Engineer: The target is a metal-binding protein from Shewanella: MTQSVHGHQVMALMLAHGKPLTQDALVSLIAQTFGDSARFHTCSAQGLTAGELIRFLKQKGKFIETEQGLVTLQALICEH

The starting design is an antibody Fv, numbered sequentially along each chain: VH: QITLKESGPTLVKPTQTLTLTCTFSGFSLSTSIVAISWIRQPPGKALEWLASIILNVGNIYNPSLKSRLTVTKDTSKNQVVLTMTNMDPVDTATYYCARTVRLRFDYWGQGTLVTVSS VL: DIQMTQSPSSLSTSVGDRVTITCRASQDINNDVAWYQQKPGKAPKLLIYDSDNLQSGVASRFSGSGSGTDFTFTISSLQPEDVATYFCQQSDLFSYTFGQGTKLEIK

Predicted complex (target, then binder):
Amino acid sequence: MTQSVHGHQVMALMLAHGKPLTQDALVSLIAQTFGDSARFHTCSAQGLTAGELIRFLKQKGKFIETEQGLVTLQALICEH
Amino acid sequence: QITLKESGPTLVKPTQTLTLTCTFSGFSLSTSIVAISWIRQPPGKALEWLASIILNVGNIYNPSLKSRLTVTKDTSKNQVVLTMTNMDPVDTATYYCARTVRLRFDYWGQGTLVTVSS
Amino acid sequence: DIQMTQSPSSLSTSVGDRVTITCRASQDINNDVAWYQQKPGKAPKLLIYDSDNLQSGVASRFSGSGSGTDFTFTISSLQPEDVATYFCQQSDLFSYTFGQGTKLEIK
């Protein structure tokens, strides 16, 4: 019975980190923080892997893509 | 003015559990950008990071010590509590709490020396 | 686990001299290095972050440089109040490791 992690917790983790993260680094950080077998959810999606969550959040405009990787903003954490 | 202060016992016996409290002022844990970390320094040796607590994320622990560490918070008191189980003489160190911003420790408490001996 | 090897372990020099301290990481850590000053009986004080950014309120004689695996901390002109131990710190995905320190003394 694995607790599901909300996408906002992943965005909060990125804000705490504070520097751009490549997708591979972000996946590693998520795994180290929440566990290799963690599943993720949003208001409209459930049962996501870390990679699926990142793709979902990208599609929702929750990231700024820079040459050095992905960043997010506090203002982007707001609920739909 | 940002301050942090560590409090708790200065002497513990081997196998006992250490509980330290970090009391801070001049800031709050109101965003995930600002965190609190516990760091220790054995006499004459390098600093060692123990744990961080981050709003809306949870706790991140040093993997080599994770089974022995717990961090909790009481935001109404501006306090963070470190618990470390099964203390051993090699755990003798000065224990610091520090404010953490974007991968660095910009404000530190004065530290408290914890001696572990029979 | 990323190792930070700091050198020299101690250094004795004169007021006004240029001081250079180095840290080497066991793997590429980009610019994720901070430098701290610690005086006897006191907590560390942050001087430099992100390899070369001066912390607010820190004297301009302190500087840092480097990327990848090799990092340098410099005091351009040593002052009497700079007697302390200096540490580098890496931060890779919230995994923090410190160098063993360099004791700086004045002749």

How does it sit?

Analyst: Every structure and binding effect here is a model's prediction, with no assay behind it. The Fv covers a mostly helical patch. Light Phe94 lies against target Leu13, Ala16, His17 and Leu29, and heavy Val57 against target Ala12, Leu13 and Phe34. Heavy CDR3 meets the target loop at Gly18 and Lys19, and light Asp32 and Asp50 form salt bridges to that lysine.

Engineer: What is your verdict on tyrosine in place of heavy Ile33, in CDR1?

Analyst: Neutral; predicted binding is flat. Isoleucine grazes target Leu15 and Ala16, while tyrosine rests on Leu15 and hydrogen-bonds to target Gln74. Heavy Ser32 loses its hold on target Ala12, possibly cancelling the gain. The start remains the working design.

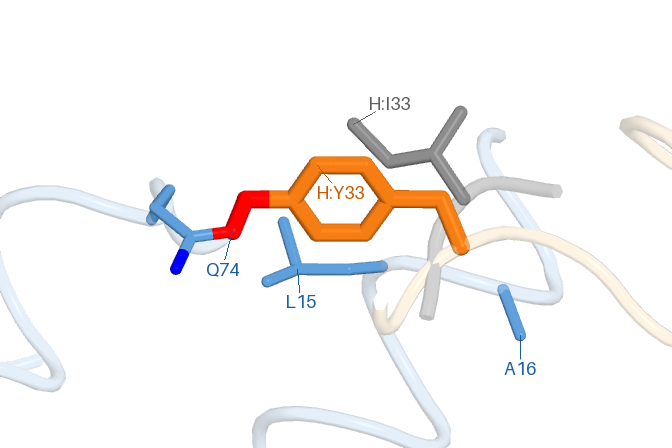
Tyrosine (orange) in place of heavy Ile33 (gray), with target Leu15, Ala16 and Gln74 in blue. Here and below, any dashes link polar atoms that lie close in one sampled model; a bond that most other predictions lack is treated as absent in the text.

Engineer: How does lysine in place of heavy Asn59, in CDR2, compare with the working design?

Analyst: Level in predicted binding, so it is not kept. Asparagine has no stable contact, and lysine only brushes target Thr33.

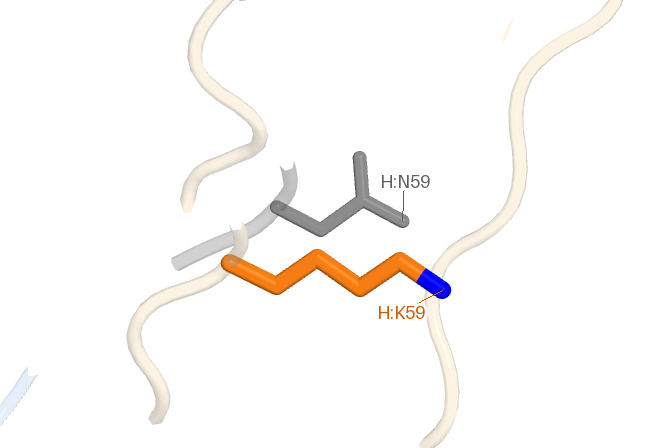
Lysine in place of heavy Asn59, with no target residue close enough to draw.

Engineer: Characterise alanine in place of light Gln55, in CDR2.

Analyst: Binding is computed to be unchanged. Neither residue engages the target, and glutamine stays.

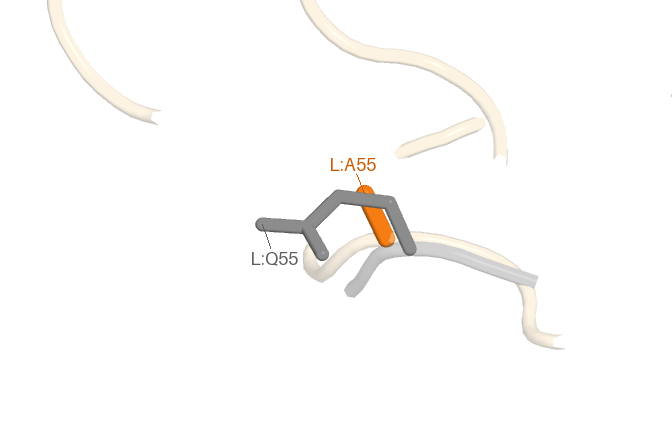
Alanine in place of light Gln55, with no target residue close enough to draw.

Engineer: Could glycine in place of heavy Leu103, in CDR3, boost binding?

Analyst: No, binding is expected to stay level, so leucine stays. Its packing against target His17 and Lys19 disappears, but heavy Ser32 and Ile33 settle against target Leu15, which may compensate.

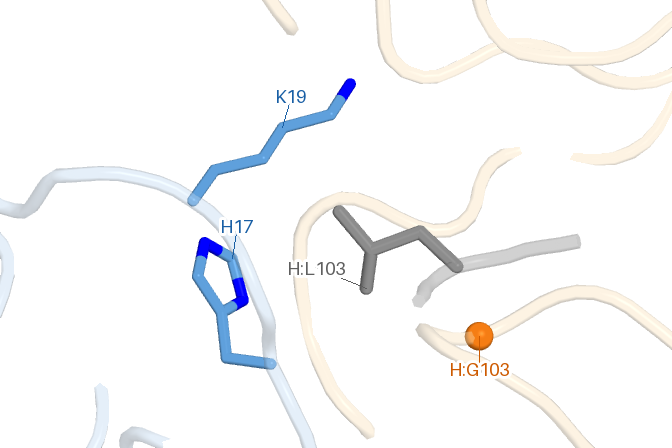
Glycine in place of heavy Leu103, with target His17 and Lys19.

Engineer: Does the grip weaken or strengthen with isoleucine in place of heavy Gly58, lysine in place of heavy Asn59 and leucine in place of heavy Arg102?

Analyst: It strengthens in the prediction, and this becomes the working design. In CDR2, heavy Ile58 reaches target Gln9 where glycine offered no side chain, and heavy Lys59 brushes target Thr33. In CDR3, leucine trades arginine's contact with target Gly18 for glancing contacts from Leu15 to Gly18. Nonpolar side chains may suit this surface, but this design cannot apportion the credit.

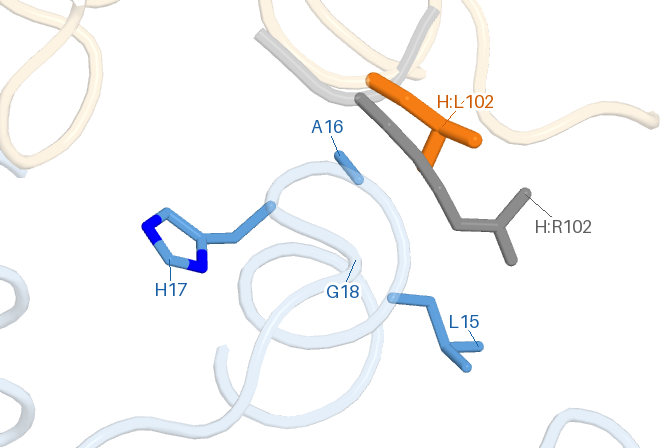
Leucine in place of heavy Arg102, with target Leu15, Ala16, His17 and Gly18.

Engineer: Your verdict on lysine in place of heavy Leu102, with phenylalanine in place of light Asp32?

Analyst: Strongly unfavourable; predicted binding falls sharply. No reliable pose emerges, so the new contacts are unknown. Phenylalanine cannot keep aspartate's salt bridge to target Lys19, a plausible cost, though the added positive charge may also hurt.

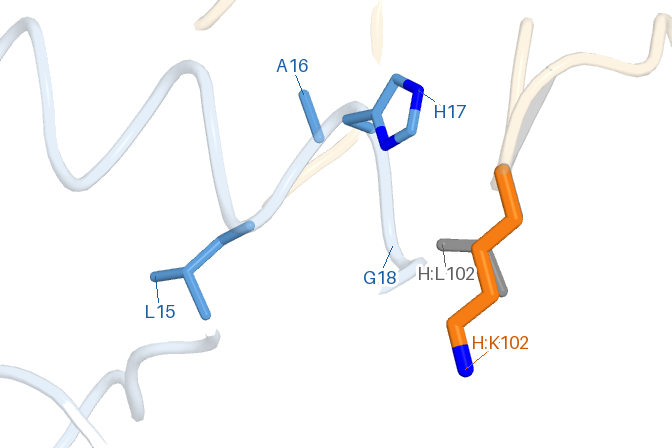
Lysine in place of heavy Leu102, with target Leu15, Ala16, His17 and Gly18.

Engineer: Where does a design stand with arginine in place of heavy Leu102 and valine in place of light Leu93?

Analyst: Far below the working design in predicted binding. Light Leu93, in CDR3, lies against target Leu29 and hydrogen-bonds through its backbone to target Gln32. The new pose is too uncertain to show what either change disrupts.

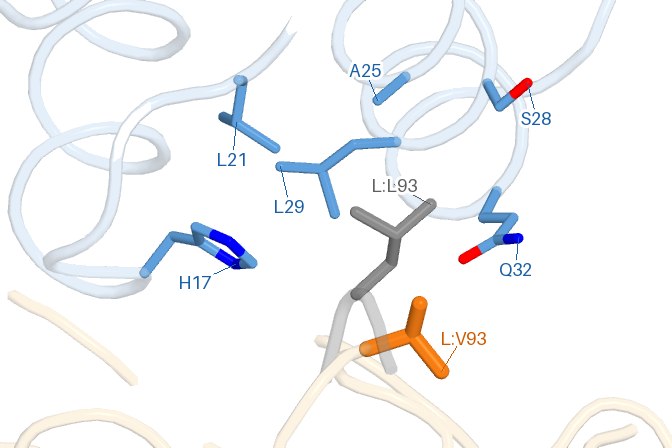
Valine in place of light Leu93, with target residues including Leu21, Leu29 and Gln32.

Engineer: Characterise lysine in place of light Asn53, valine in place of light Leu93 and methionine in place of light Phe94.

Analyst: Impaired binding is predicted, so none is kept. The lysine makes no lasting contact, and methionine meets the same target residues as phenylalanine. Valine touches target Leu21 and Leu29 but lacks the backbone bond to Gln32. That loss may matter, though no change is isolated.

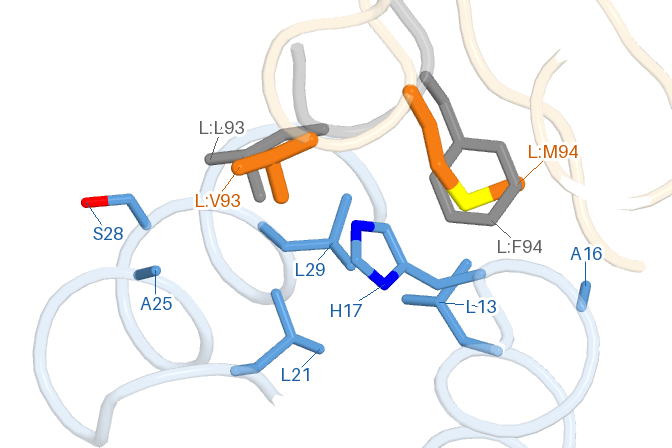
Methionine in place of light Phe94 and valine in place of light Leu93, with target residues including Leu13, His17, Leu21 and Leu29.

Engineer: Could arginine in place of heavy Leu102, alone, boost binding?

Analyst: No, it is expected to reduce binding. Arginine returns to target Gly18, giving up the loose contact along Leu15 to His17. This reversal shows that leucine contributes to the earlier gain, perhaps because a positive charge sits poorly near target Lys19.

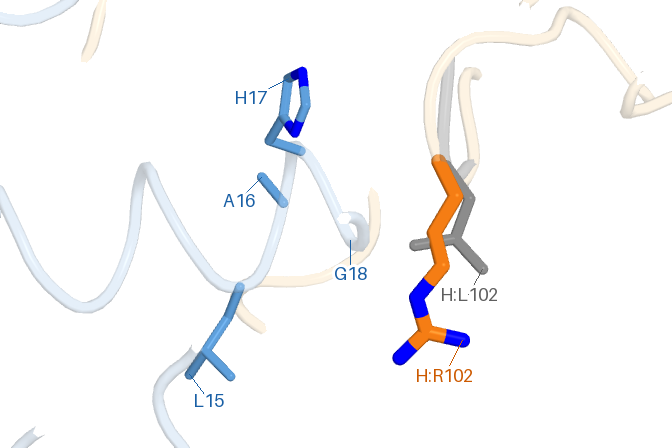
Arginine in place of heavy Leu102, with target Leu15, Ala16, His17 and Gly18.

Engineer: Does serine in place of heavy Leu103 weaken or strengthen the grip?

Analyst: It greatly weakens the modelled grip. Packing against target His17 gives way to a hydrogen bond with its backbone, while heavy Ile33 leaves target Leu15 and light Leu93 leaves target Leu29. Glycine is tolerated here in the starting design, so lost bulk alone is a poor explanation. Serine may shift the pose, or the intervening changes may make leucine matter more.

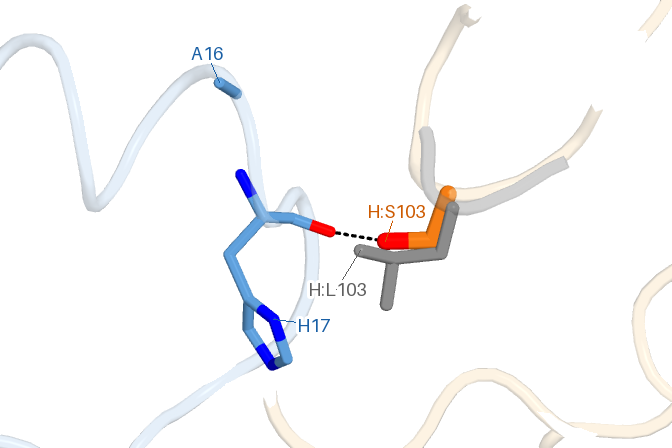
Serine in place of heavy Leu103, with target Ala16 and His17.

Engineer: What verdict goes to methionine in place of heavy Ser32, with tryptophan in place of heavy Leu55?

Analyst: Favourable; predicted binding rises, and both join the working design. In CDR1, serine has no stable contact by now, whereas methionine reaches target Ala12, Leu15 and Ile77. In CDR2, leucine only grazes target Ala12, whereas tryptophan covers His8, Gln9 and Ala12. The larger side chains probably bury more of the helical surface.

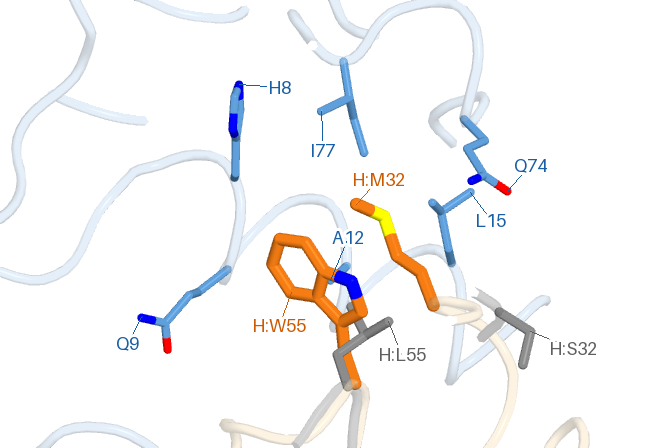
Methionine in place of heavy Ser32 and tryptophan in place of heavy Leu55, the old binder laid onto the new pose, with target residues including His8, Ala12, Leu15 and Ile77.

Engineer: How does methionine in place of light Phe94 compare on its own?

Analyst: Above the working design in predicted binding, and it is carried forward. It keeps phenylalanine's partners, target Leu13, Ala16, His17 and Leu29. Meanwhile heavy Ile58, Ile60 and Leu103 gain contact with target Leu13, Thr33 and Lys19 respectively, so a flexible side chain may let the heavy chain seat more closely. The earlier loss involving this methionine may therefore reflect its companion changes or the different background.

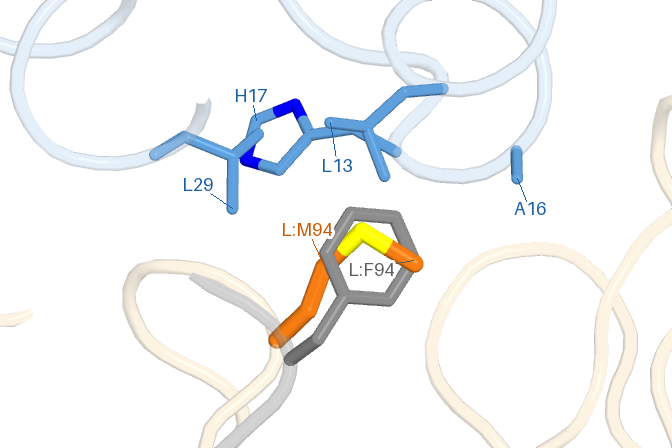
Methionine in place of light Phe94, with target Leu13, Ala16, His17 and Leu29.

Engineer: Characterise tyrosine in place of both heavy Val57 and heavy Leu103.

Analyst: Predicted binding is severely impaired. Heavy Tyr57 still meets target Gln9, and heavy Tyr103 keeps target Lys19 but loses His17. Heavy Ile58 also leaves target Leu13, and light Leu93 loses its bond to target Gln32. One or both rings may be too bulky.

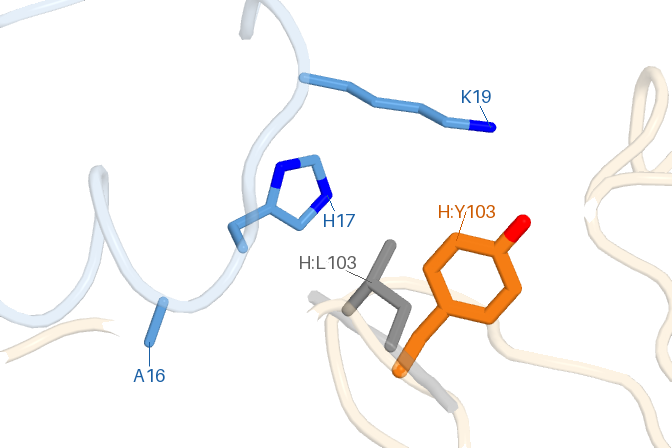
Tyrosine in place of heavy Leu103, with target Ala16, His17 and Lys19.

Engineer: Could tyrosine in place of light Asn31, arginine in place of light Met94 and tyrosine in place of light Ser95 boost binding?

Analyst: No, a large drop is predicted, with no trustworthy pose. In the working design, the asparagine hydrogen-bonds to target Lys19 and the serine grazes target Gln32. Putting a charge where methionine meets target Leu13 and Leu29 is a plausible cost, but any of the three could contribute.

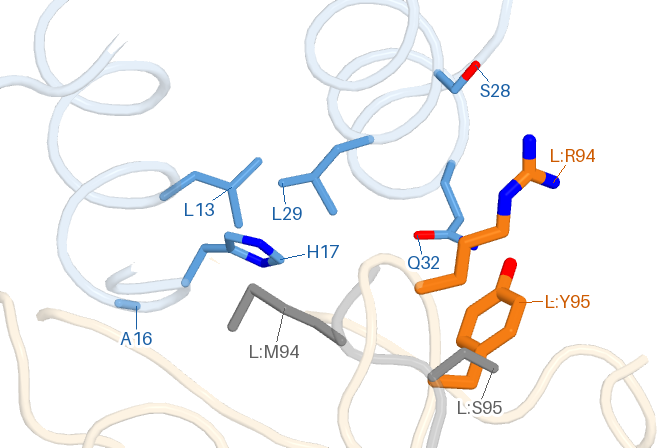
Arginine in place of light Met94 and tyrosine in place of light Ser95, with target residues including Leu13, Leu29 and Gln32.

Engineer: Does leucine in place of both heavy Ile54 and light Met94 weaken or strengthen the grip?

Analyst: It weakens the computed grip. Heavy Leu54 keeps the contact with target Ala16, but light Leu94 misses target Leu13, and the bond from light Leu93 to target Gln32 goes. Branched leucine may lack the reach of methionine or phenylalanine, though its effect is not isolated.

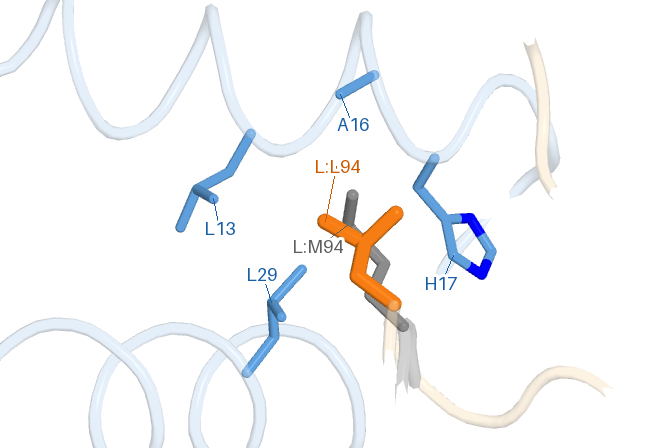
Leucine in place of light Met94, with target Leu13, Ala16, His17 and Leu29.

Engineer: Your verdict on threonine in place of heavy Val57, with leucine in place of heavy Ile58?

Analyst: Very unfavourable; predicted binding drops steeply. Threonine has no stable contact, and leucine retains target Ala12, Leu13 and Phe34. Both positions lose target Gln9, as does heavy Trp55, suggesting that packing there depends on precise side-chain shape and polarity.

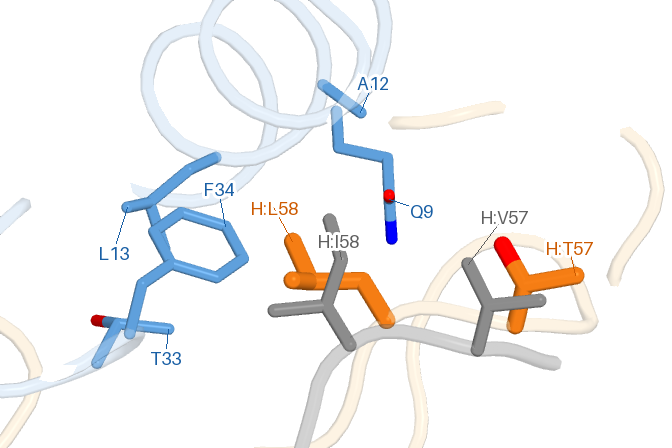
Leucine in place of heavy Ile58 and threonine in place of heavy Val57, with target Gln9, Ala12, Leu13, Thr33 and Phe34.

Engineer: Where does a design stand with serine in place of heavy Met32 and leucine in place of heavy Trp55?

Analyst: Below the working design in predicted binding. Their packing across target His8, Gln9, Ala12, Leu15 and Ile77 shrinks to a brush with Ala12. This supports the larger pair without separating their contributions.

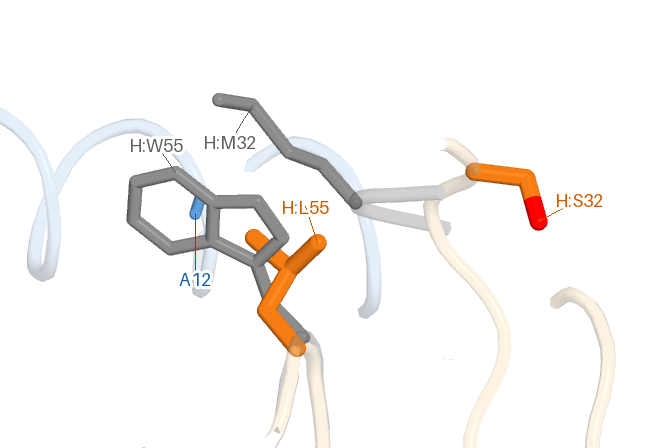
Serine in place of heavy Met32 and leucine in place of heavy Trp55, the old binder laid onto the new pose, with target Ala12.

Engineer: Which design is best overall?

Analyst: The one carrying heavy Met32, Trp55, Ile58, Lys59 and Leu102 with light Met94. Its interface is modelled confidently, and it is predicted to bind far better than the start: VH: QITLKESGPTLVKPTQTLTLTCTFSGFSLSTMIVAISWIRQPPGKALEWLASIIWNVIKIYNPSLKSRLTVTKDTSKNQVVLTMTNMDPVDTATYYCARTVLLRFDYWGQGTLVTVSS VL: DIQMTQSPSSLSTSVGDRVTITCRASQDINNDVAWYQQKPGKAPKLLIYDSDNLQSGVASRFSGSGSGTDFTFTISSLQPEDVATYFCQQSDLMSYTFGQGTKLEIK

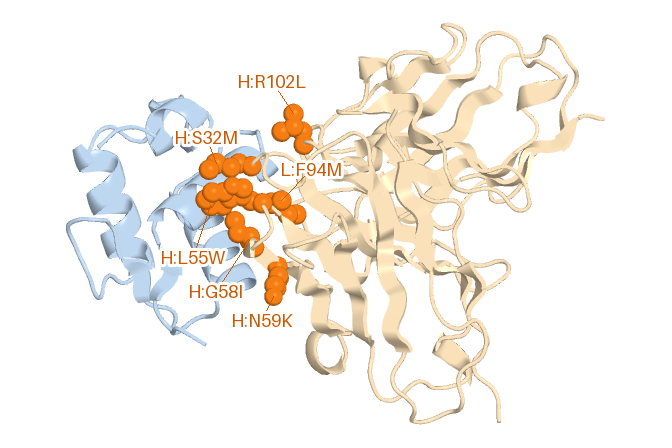
The final complex, target pale blue and binder pale orange, with side chains that differ from the start as orange spheres.

Engineer: What does this target want from a binder?

Analyst: The predictions favour broad nonpolar coverage of its helices. That means the large pair of heavy Met32 and Trp55 around target Ala12, beta-branched heavy Val57 and Ile58 against target Gln9, and flexible light Met94 reaching target Leu13 and Leu29. Near the target loop they favour leucines at heavy 102 and 103. The best design also retains light Asn31, Asp32 and Asp50 as polar and acidic partners for target Lys19, and light Leu93 with its backbone bond to target Gln32.

They disfavour arginine at heavy 102 and serine at heavy 103. On the less direct evidence of combined changes, they also argue against losing the acid at light 32, placing a charge at light 94, shortening light Leu93, adding rings at heavy 57 and 103, or making even conservative swaps around target Gln9.